Shaping a minibinder for a DjlA domain protein

A phenylalanine stands at the middle of this site, on a helical face that mixes nonpolar and charged side chains. It belongs to the target, a co-chaperone DjlA N-terminal domain-containing protein from unclassified Bacteroidota.

Target sequence: MNFKDYYTAIGRLVYAIAKADGSIQTEESAKIFHFVISQIVNLEKDSGGTGKNALEAFNTEREFHRLKKMNATVQEAYNGFVDFLDKNKQHFDGKMKKTCLDIMEKVAMAYNGVEDPEKAIIDKVKEKINSI

Starting minibinder, 88 residues: SQAEAIRDAIEYLLEKRREYRRVYRELERRKARLRSGSGDDDDDDDDDDDDDDDDDLEELEKQLDALSFALEMIDKFIKILLKALKNQ

The two are predicted to dock like this:
Amino acid sequence: MNFKDYYTAIGRLVYAIAKADGSIQTEESAKIFHFVISQIVNLEKDSGGTGKNALEAFNTEREFHRLKKMNATVQEAYNGFVDFLDKNKQHFDGKMKKTCLDIMEKVAMAYNGVEDPEKAIIDKVKEKINSI
Amino acid sequence: SQAEAIRDAIEYLLEKRREYRRVYRELERRKARLRSGSGDDDDDDDDDDDDDDDDDLEELEKQLDALSFALEMIDKFIKILLKALKNQ
Repeated sequence: MNFKDYYTAIGRLVYAIAKADGSIQTEESAKIFHFVISQIVNLEKDSGGTGKNALEAFNTEREFHRLKKMNATVQEAYNGFVDFLDKNKQHFDGKMKKTCLDIMEKVAMAYNGVEDPEKAIIDKVKEKINSI
Repeated sequence: SQAEAIRDAIEYLLEKRREYRRVYRELERRKARLRSGSGDDDDDDDDDDDDDDDDDLEELEKQLDALSFALEMIDKFIKILLKALKNQ
């Protein structure tokens, strides 16, 4: 499995949750950016500081930015995430499933509570992840 | 090449830092206007806007905090990437 594609798919997931309530303002983008980059910095503490893992994980931020610039819909981002899952289900183990679910919950909580649109997308993602 | 990908990431981060610094400075100016304008050209005591000013100041502070945290993380990540580039 290509970890660049995995982290790109996570960017789609994060965007779908952030977009669920409507437009994403600059300060909201900064909160998501801070969360994503904090995870990458923590990942580098666990690795030898080679930058390779950080570079792969940075694709989460690149994809989030790309989708925001396009003003992509929740459905477009969700479909892009599901497409990755379908194409990579043979490599998507229980640890990766749990990681995606944990990231999703943390983003939803950092976005100041879970509202009905966010809950709907979260439930769809849980259902899809558990079906593969 | 990995060196090229690292340089591209640094360039992206430098652009994001420029964007967030610009927005941060604009919000600081708005905050300064709100604090000074409350006792300024309106020499009368029209205070029907006081509640809006307090809410606006609180919102500006939250926005400034979010940008400050993002800016701090940009600088940390650039340091990581510069170290990685040096090892290429």

Two binder helices lie against that residue, target Phe33, and its neighbours. Each trial makes one change to the binder and is compared with the running best. All structures and shifts in binding here are computed predictions, not measurements.

Does Ala84 to Ile, near the end of the binder's second helix, improve binding?

Result: Yes, predicted binding goes up. Alanine only grazes Thr50 and Gly51 in a target loop, while isoleucine rests against Gly51, probably thanks to its longer reach. Binder Gln2 also gains a hydrogen bond to the target's Thr50 backbone, though binder Ile80 leaves target Glu44. The change is kept.

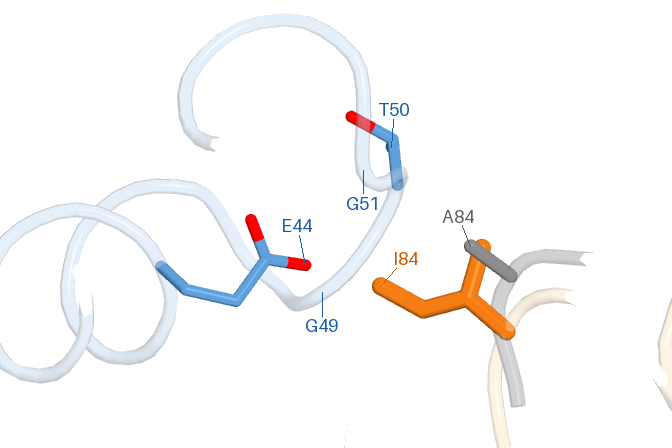
Ala84 to Ile, old side chain gray and new orange, with target Glu44, Thr50 and Gly51 in blue. Dashes in these pictures mark polar contacts in a single prediction; the discussion ignores those that don't recur across predictions.

Is the interaction likely to be reinforced by Ala9 to Phe, in the first helix?

Result: No, it is likely to be badly undermined. Alanine sits against target Phe58, and with phenylalanine the binder cannot be placed reliably. The gap seems too narrow for a ring.

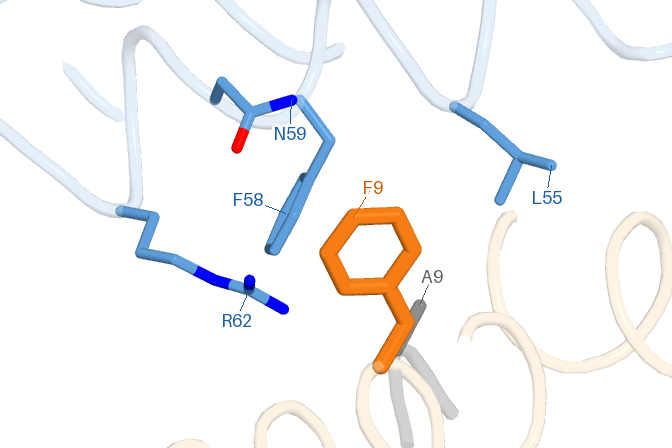
Ala9 to Phe, with target Leu55, Phe58 and Arg62.

Does Asp49 to Glu push affinity up or down?

Result: Neither direction, the prediction suggests. The position lies in the binder's long acidic stretch, and neither side chain keeps a lasting contact with the target.

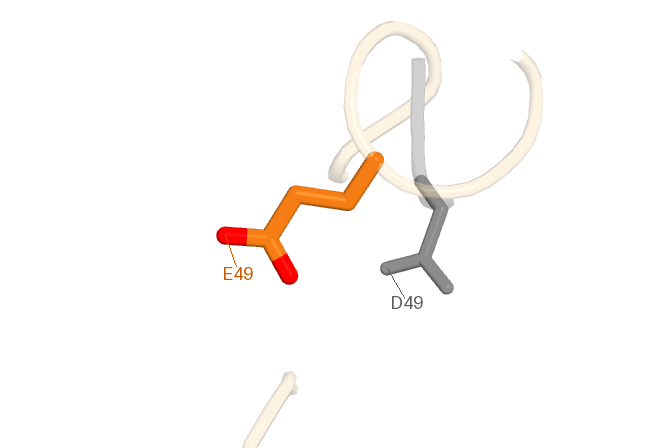
Asp49 to Glu, with no target residue close enough to draw.

What does Lys16 to Met, in the first helix, do to the strength of the complex?

Result: It greatly weakens the modelled complex. Lysine lightly brushes target Phe33, Glu61 and His65. Methionine settles against His65, but binder Gln2 and Ala5 lose target Leu55. Removing a positive charge near the acidic Glu61 may cost more than the new packing returns.

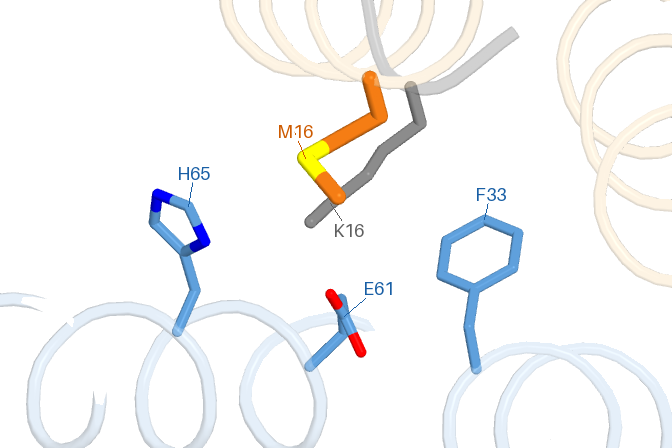
Lys16 to Met, with target Phe33, Glu61 and His65.

Is the Leu13 to Phe variant a weaker or stronger partner for the target?

Result: Much weaker, by prediction. This first-helix leucine bridges target Phe33 and Phe58, and the variant finds no convincing placement. A broad, rigid ring probably cannot fit where leucine does.

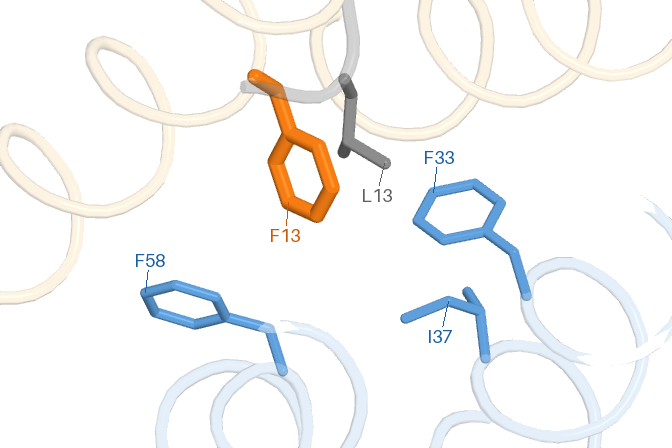
Leu13 to Phe, with target Phe33, Ile37 and Phe58.

Does Phe77 to Leu, in the second helix, make the binder bind better?

Result: No, it is predicted to bind far worse. The ring lies among target Ile37, Ile40, Ala54 and Phe58, and without it the binding arrangement becomes uncertain. Leucine is also nonpolar, but may leave this hollow underfilled.

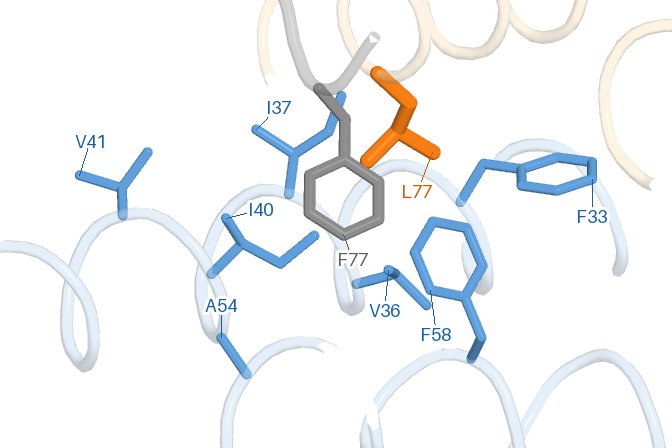
Phe77 to Leu, with target Ile37, Ile40, Ala54 and Phe58.

Is Ala70 to Arg, in the second helix, likely to reinforce the interaction?

Result: No, it is expected to undermine it severely. Alanine lies against target Ala30, and no dependable complex emerges with arginine. Facing alanines let helices approach closely, presumably leaving no room for a long, charged side chain.

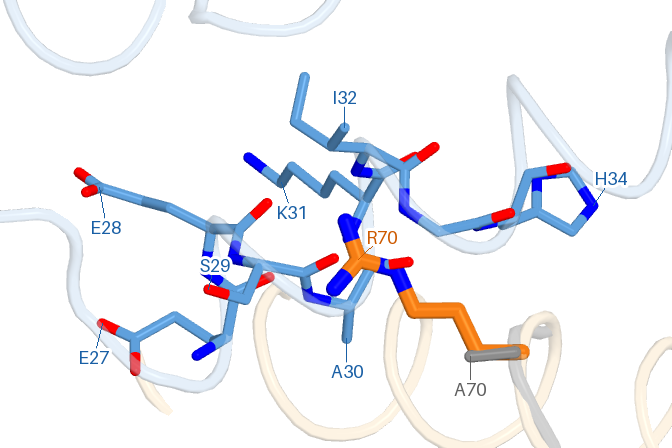
Ala70 to Arg, laid onto the earlier design's pose, with target Ala30, Phe33 and His34.

Which way does Met73 to Ala, one turn farther along, move affinity?

Result: Up, in the prediction. Methionine spreads over target His34, Ile37 and Ser38, whereas alanine keeps only Ile37, and binder Lys16 now leans on target Phe33. Less bulk may let the binder seat more comfortably. The change joins Ile84 in the running best.

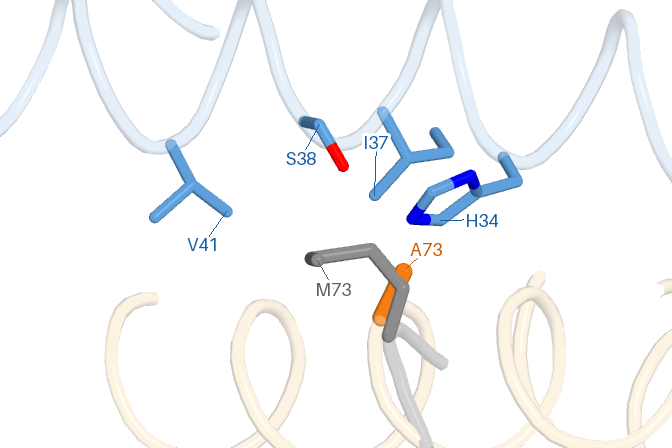
Met73 to Ala, with target His34, Ile37 and Ser38.

How does Gln63 to Lys, in the second helix, affect the strength of the complex?

Result: Nothing notable is predicted. Both side chains lie against target Glu27. Lysine offers an opposite charge, but water may screen the attraction at this edge of the site. Glutamine stays.

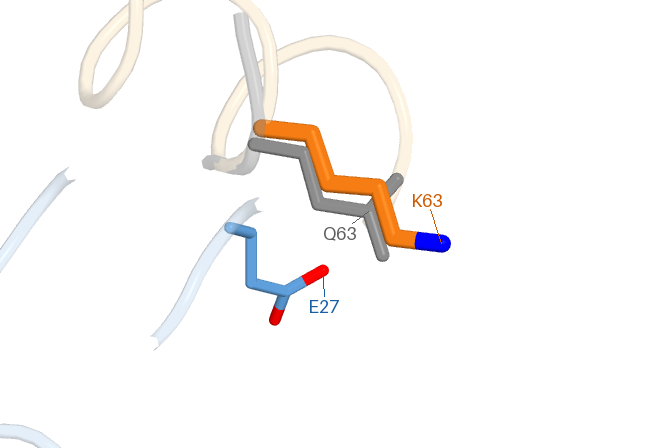
Gln63 to Lys, with target Glu27.

Does Asp49 to Glu, now tried with binder Ala73 in place, give a weaker or stronger partner?

Result: Apparently neither, as modelled. The slightly longer acid still makes no stable contact with the target, and aspartate stays.

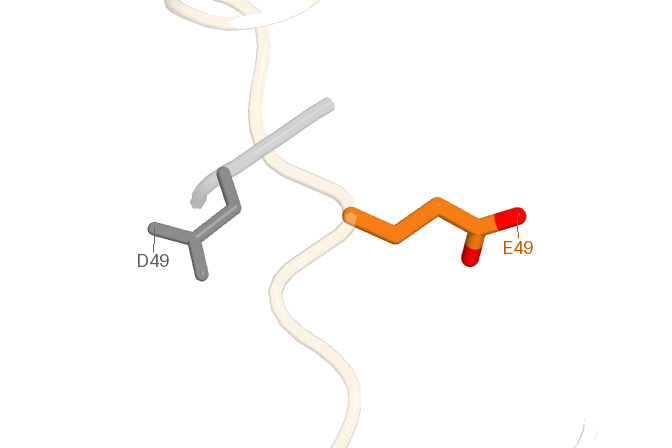
Asp49 to Glu, with the old binder laid onto the new pose and no target residue in range.

Does Ile80 to Lys, in the second helix, improve binding?

Result: No, predicted binding is worse. Lysine keeps isoleucine's contact with target Val41 and also reaches Glu44, but binder Phe77 loses touch with Val41. The possible charge pairing seems not to repay the disturbed nonpolar packing.

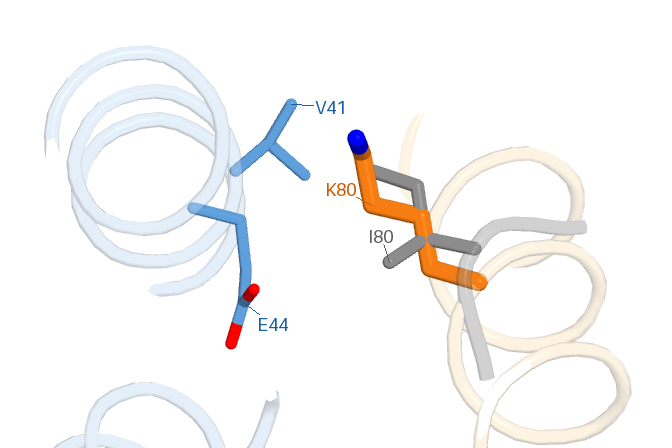
Ile80 to Lys, with target Val41 and Glu44.

Is the interaction likely to be reinforced by Ile74 to Ala, in the second helix?

Result: Yes, it is predicted to be greatly reinforced. Both residues meet target Phe33, but with alanine, binder Leu27 reaches target Glu27 and binder Ala73 reaches target His34. The branched isoleucine may have been propping the surfaces apart. The change is carried forward.

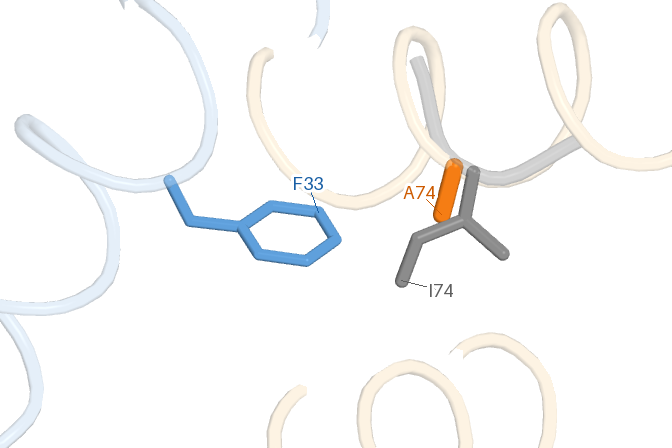
Ile74 to Ala, with target Phe33.

Does Tyr12 to Phe, in the first helix, push affinity up or down?

Result: Computed affinity hardly moves. The ring stays against target Phe58, Glu61 and His65 and adds Arg62, while the hydrogen bond to Glu61 disappears. Binder Gln2 and Leu27 lose packing, and binder Glu59 nears the like-charged target Glu27. The ring seems to matter more than its hydroxyl. Tyrosine stays.

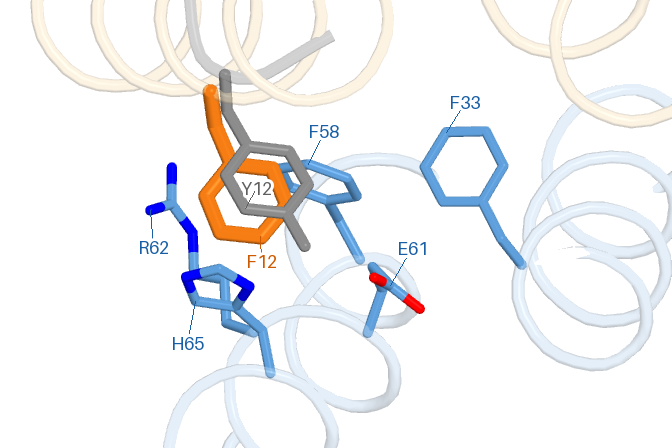
Tyr12 to Phe, with target Phe58, Glu61, Arg62 and His65.

What does Ala74 to Phe do to the strength of the complex?

Result: It is predicted to weaken it sharply. Alanine fits against target Phe33, whereas phenylalanine leaves the binder without a reliable placement. With alanine ahead of both isoleucine and phenylalanine, space here appears tight.

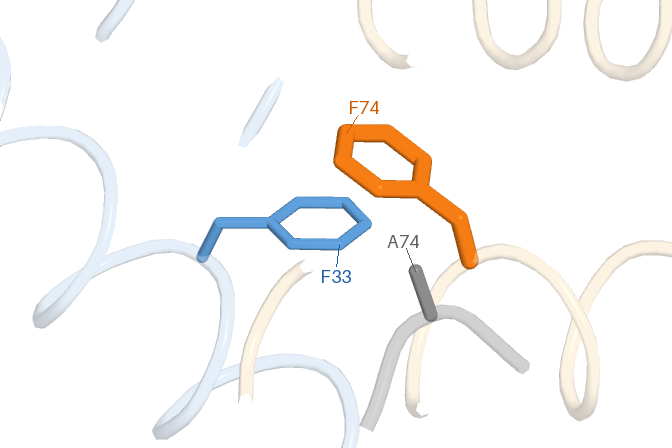
Ala74 to Phe, with target Phe33.

Is the Tyr20 to Phe variant a weaker or stronger partner?

Result: Neither, it appears from the prediction. This first-helix ring keeps target Ala30 and Phe33 but lets go of Thr26, and binder Gln2 and Leu27 lose packing. Those outlying contacts may contribute little. The running best stands.

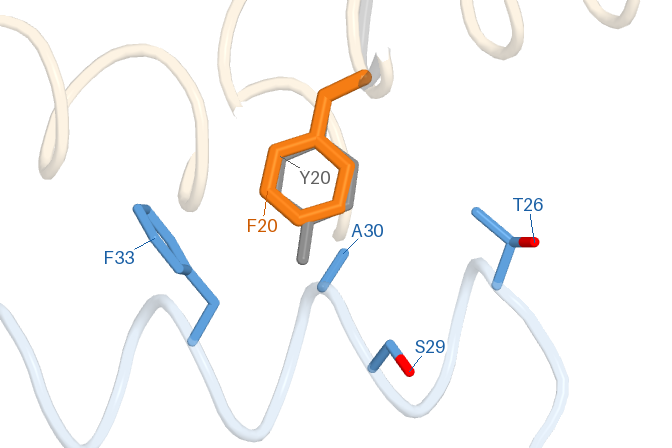
Tyr20 to Phe, with target Thr26, Ala30 and Phe33.

Does Lys62 to Glu, in the second helix, make the binder bind better?

Result: No, predicted binding stays about the same. Although target Lys31 is nearby, neither residue engages the target consistently, which may be why reversing the charge does so little. Lysine stays.

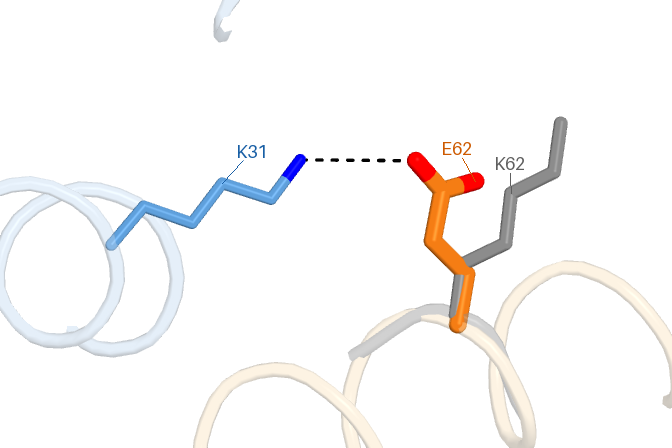
Lys62 to Glu, with target Lys31.

Is Phe69 to Met, in the second helix, likely to reinforce the interaction?

Result: No, it is expected to leave it much as it is. Either side chain covers target His34, so a ring seems optional. Binder Leu27 slips off target Glu27 and binder Glu59 approaches that acid, without evident cost. Phenylalanine stays.

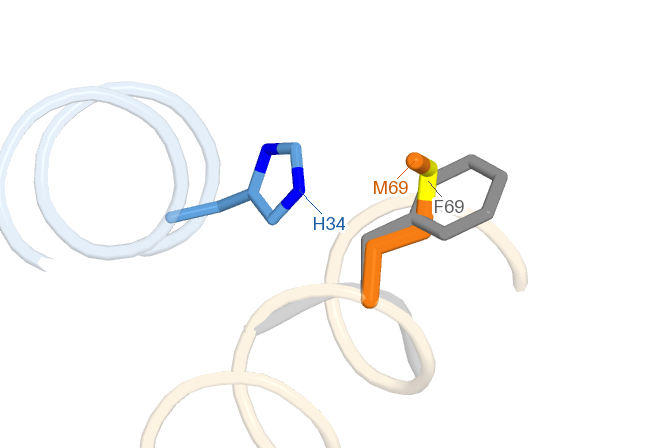
Phe69 to Met, with target His34.

Does Ala9 to Trp move affinity up or down?

Result: Far down, as computed. Tryptophan meets target Phe58 as alanine does, but binder Gln2 loses its hydrogen bond to target Thr50, and binder Ala5 and Leu27 part from target Leu55 and Glu27 respectively. As with phenylalanine here, bulk probably levers the first helix away.

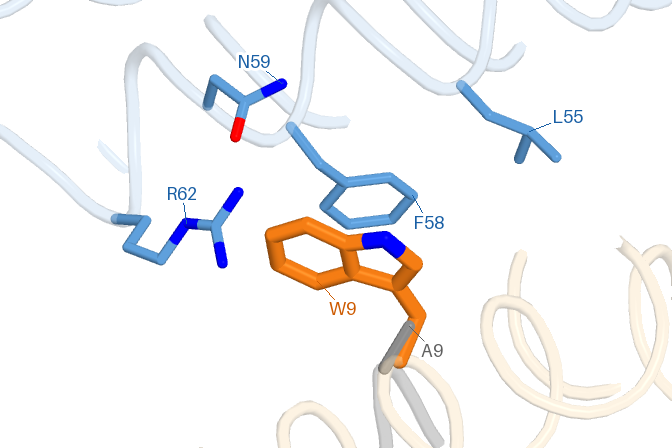
Ala9 to Trp, with target Leu55, Phe58 and Arg62.

The best design overall carries Met73 to Ala, Ile74 to Ala and Ala84 to Ile. It is predicted to bind far better than the start, with a confidently modelled interface.

Final sequence: SQAEAIRDAIEYLLEKRREYRRVYRELERRKARLRSGSGDDDDDDDDDDDDDDDDDLEELEKQLDALSFALEAADKFIKILLKILKNQ

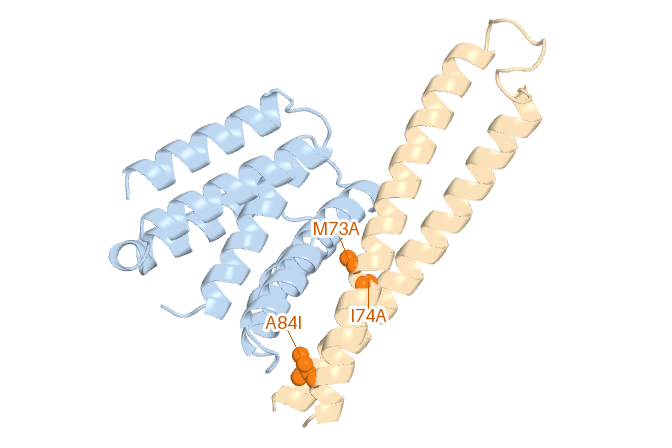
The final complex, target pale blue and binder pale orange, with the changed side chains as orange spheres.

The predictions favor a close nonpolar fit over target Phe33, Ile37 and Phe58, with side chain size matched to each spot. On the binder, that means a large ring at Phe77, leucine at 13, and small alanines at 9, 70, 73 and 74. Isoleucines at binder positions 80 and 84 suit target Val41 and the loop around Thr50, while binder Lys16, which ends up hydrogen bonded to target His65, is preferred to methionine.

The rim looks more forgiving: binder positions 12 and 20 accept tyrosine or phenylalanine, 69 accepts phenylalanine or methionine, and the changes at 49, 62 and 63 make little predicted difference. The predictions argue against rings at binder positions 9, 13 and 74, arginine at 70, lysine at 80, and shrinking Phe77 to leucine.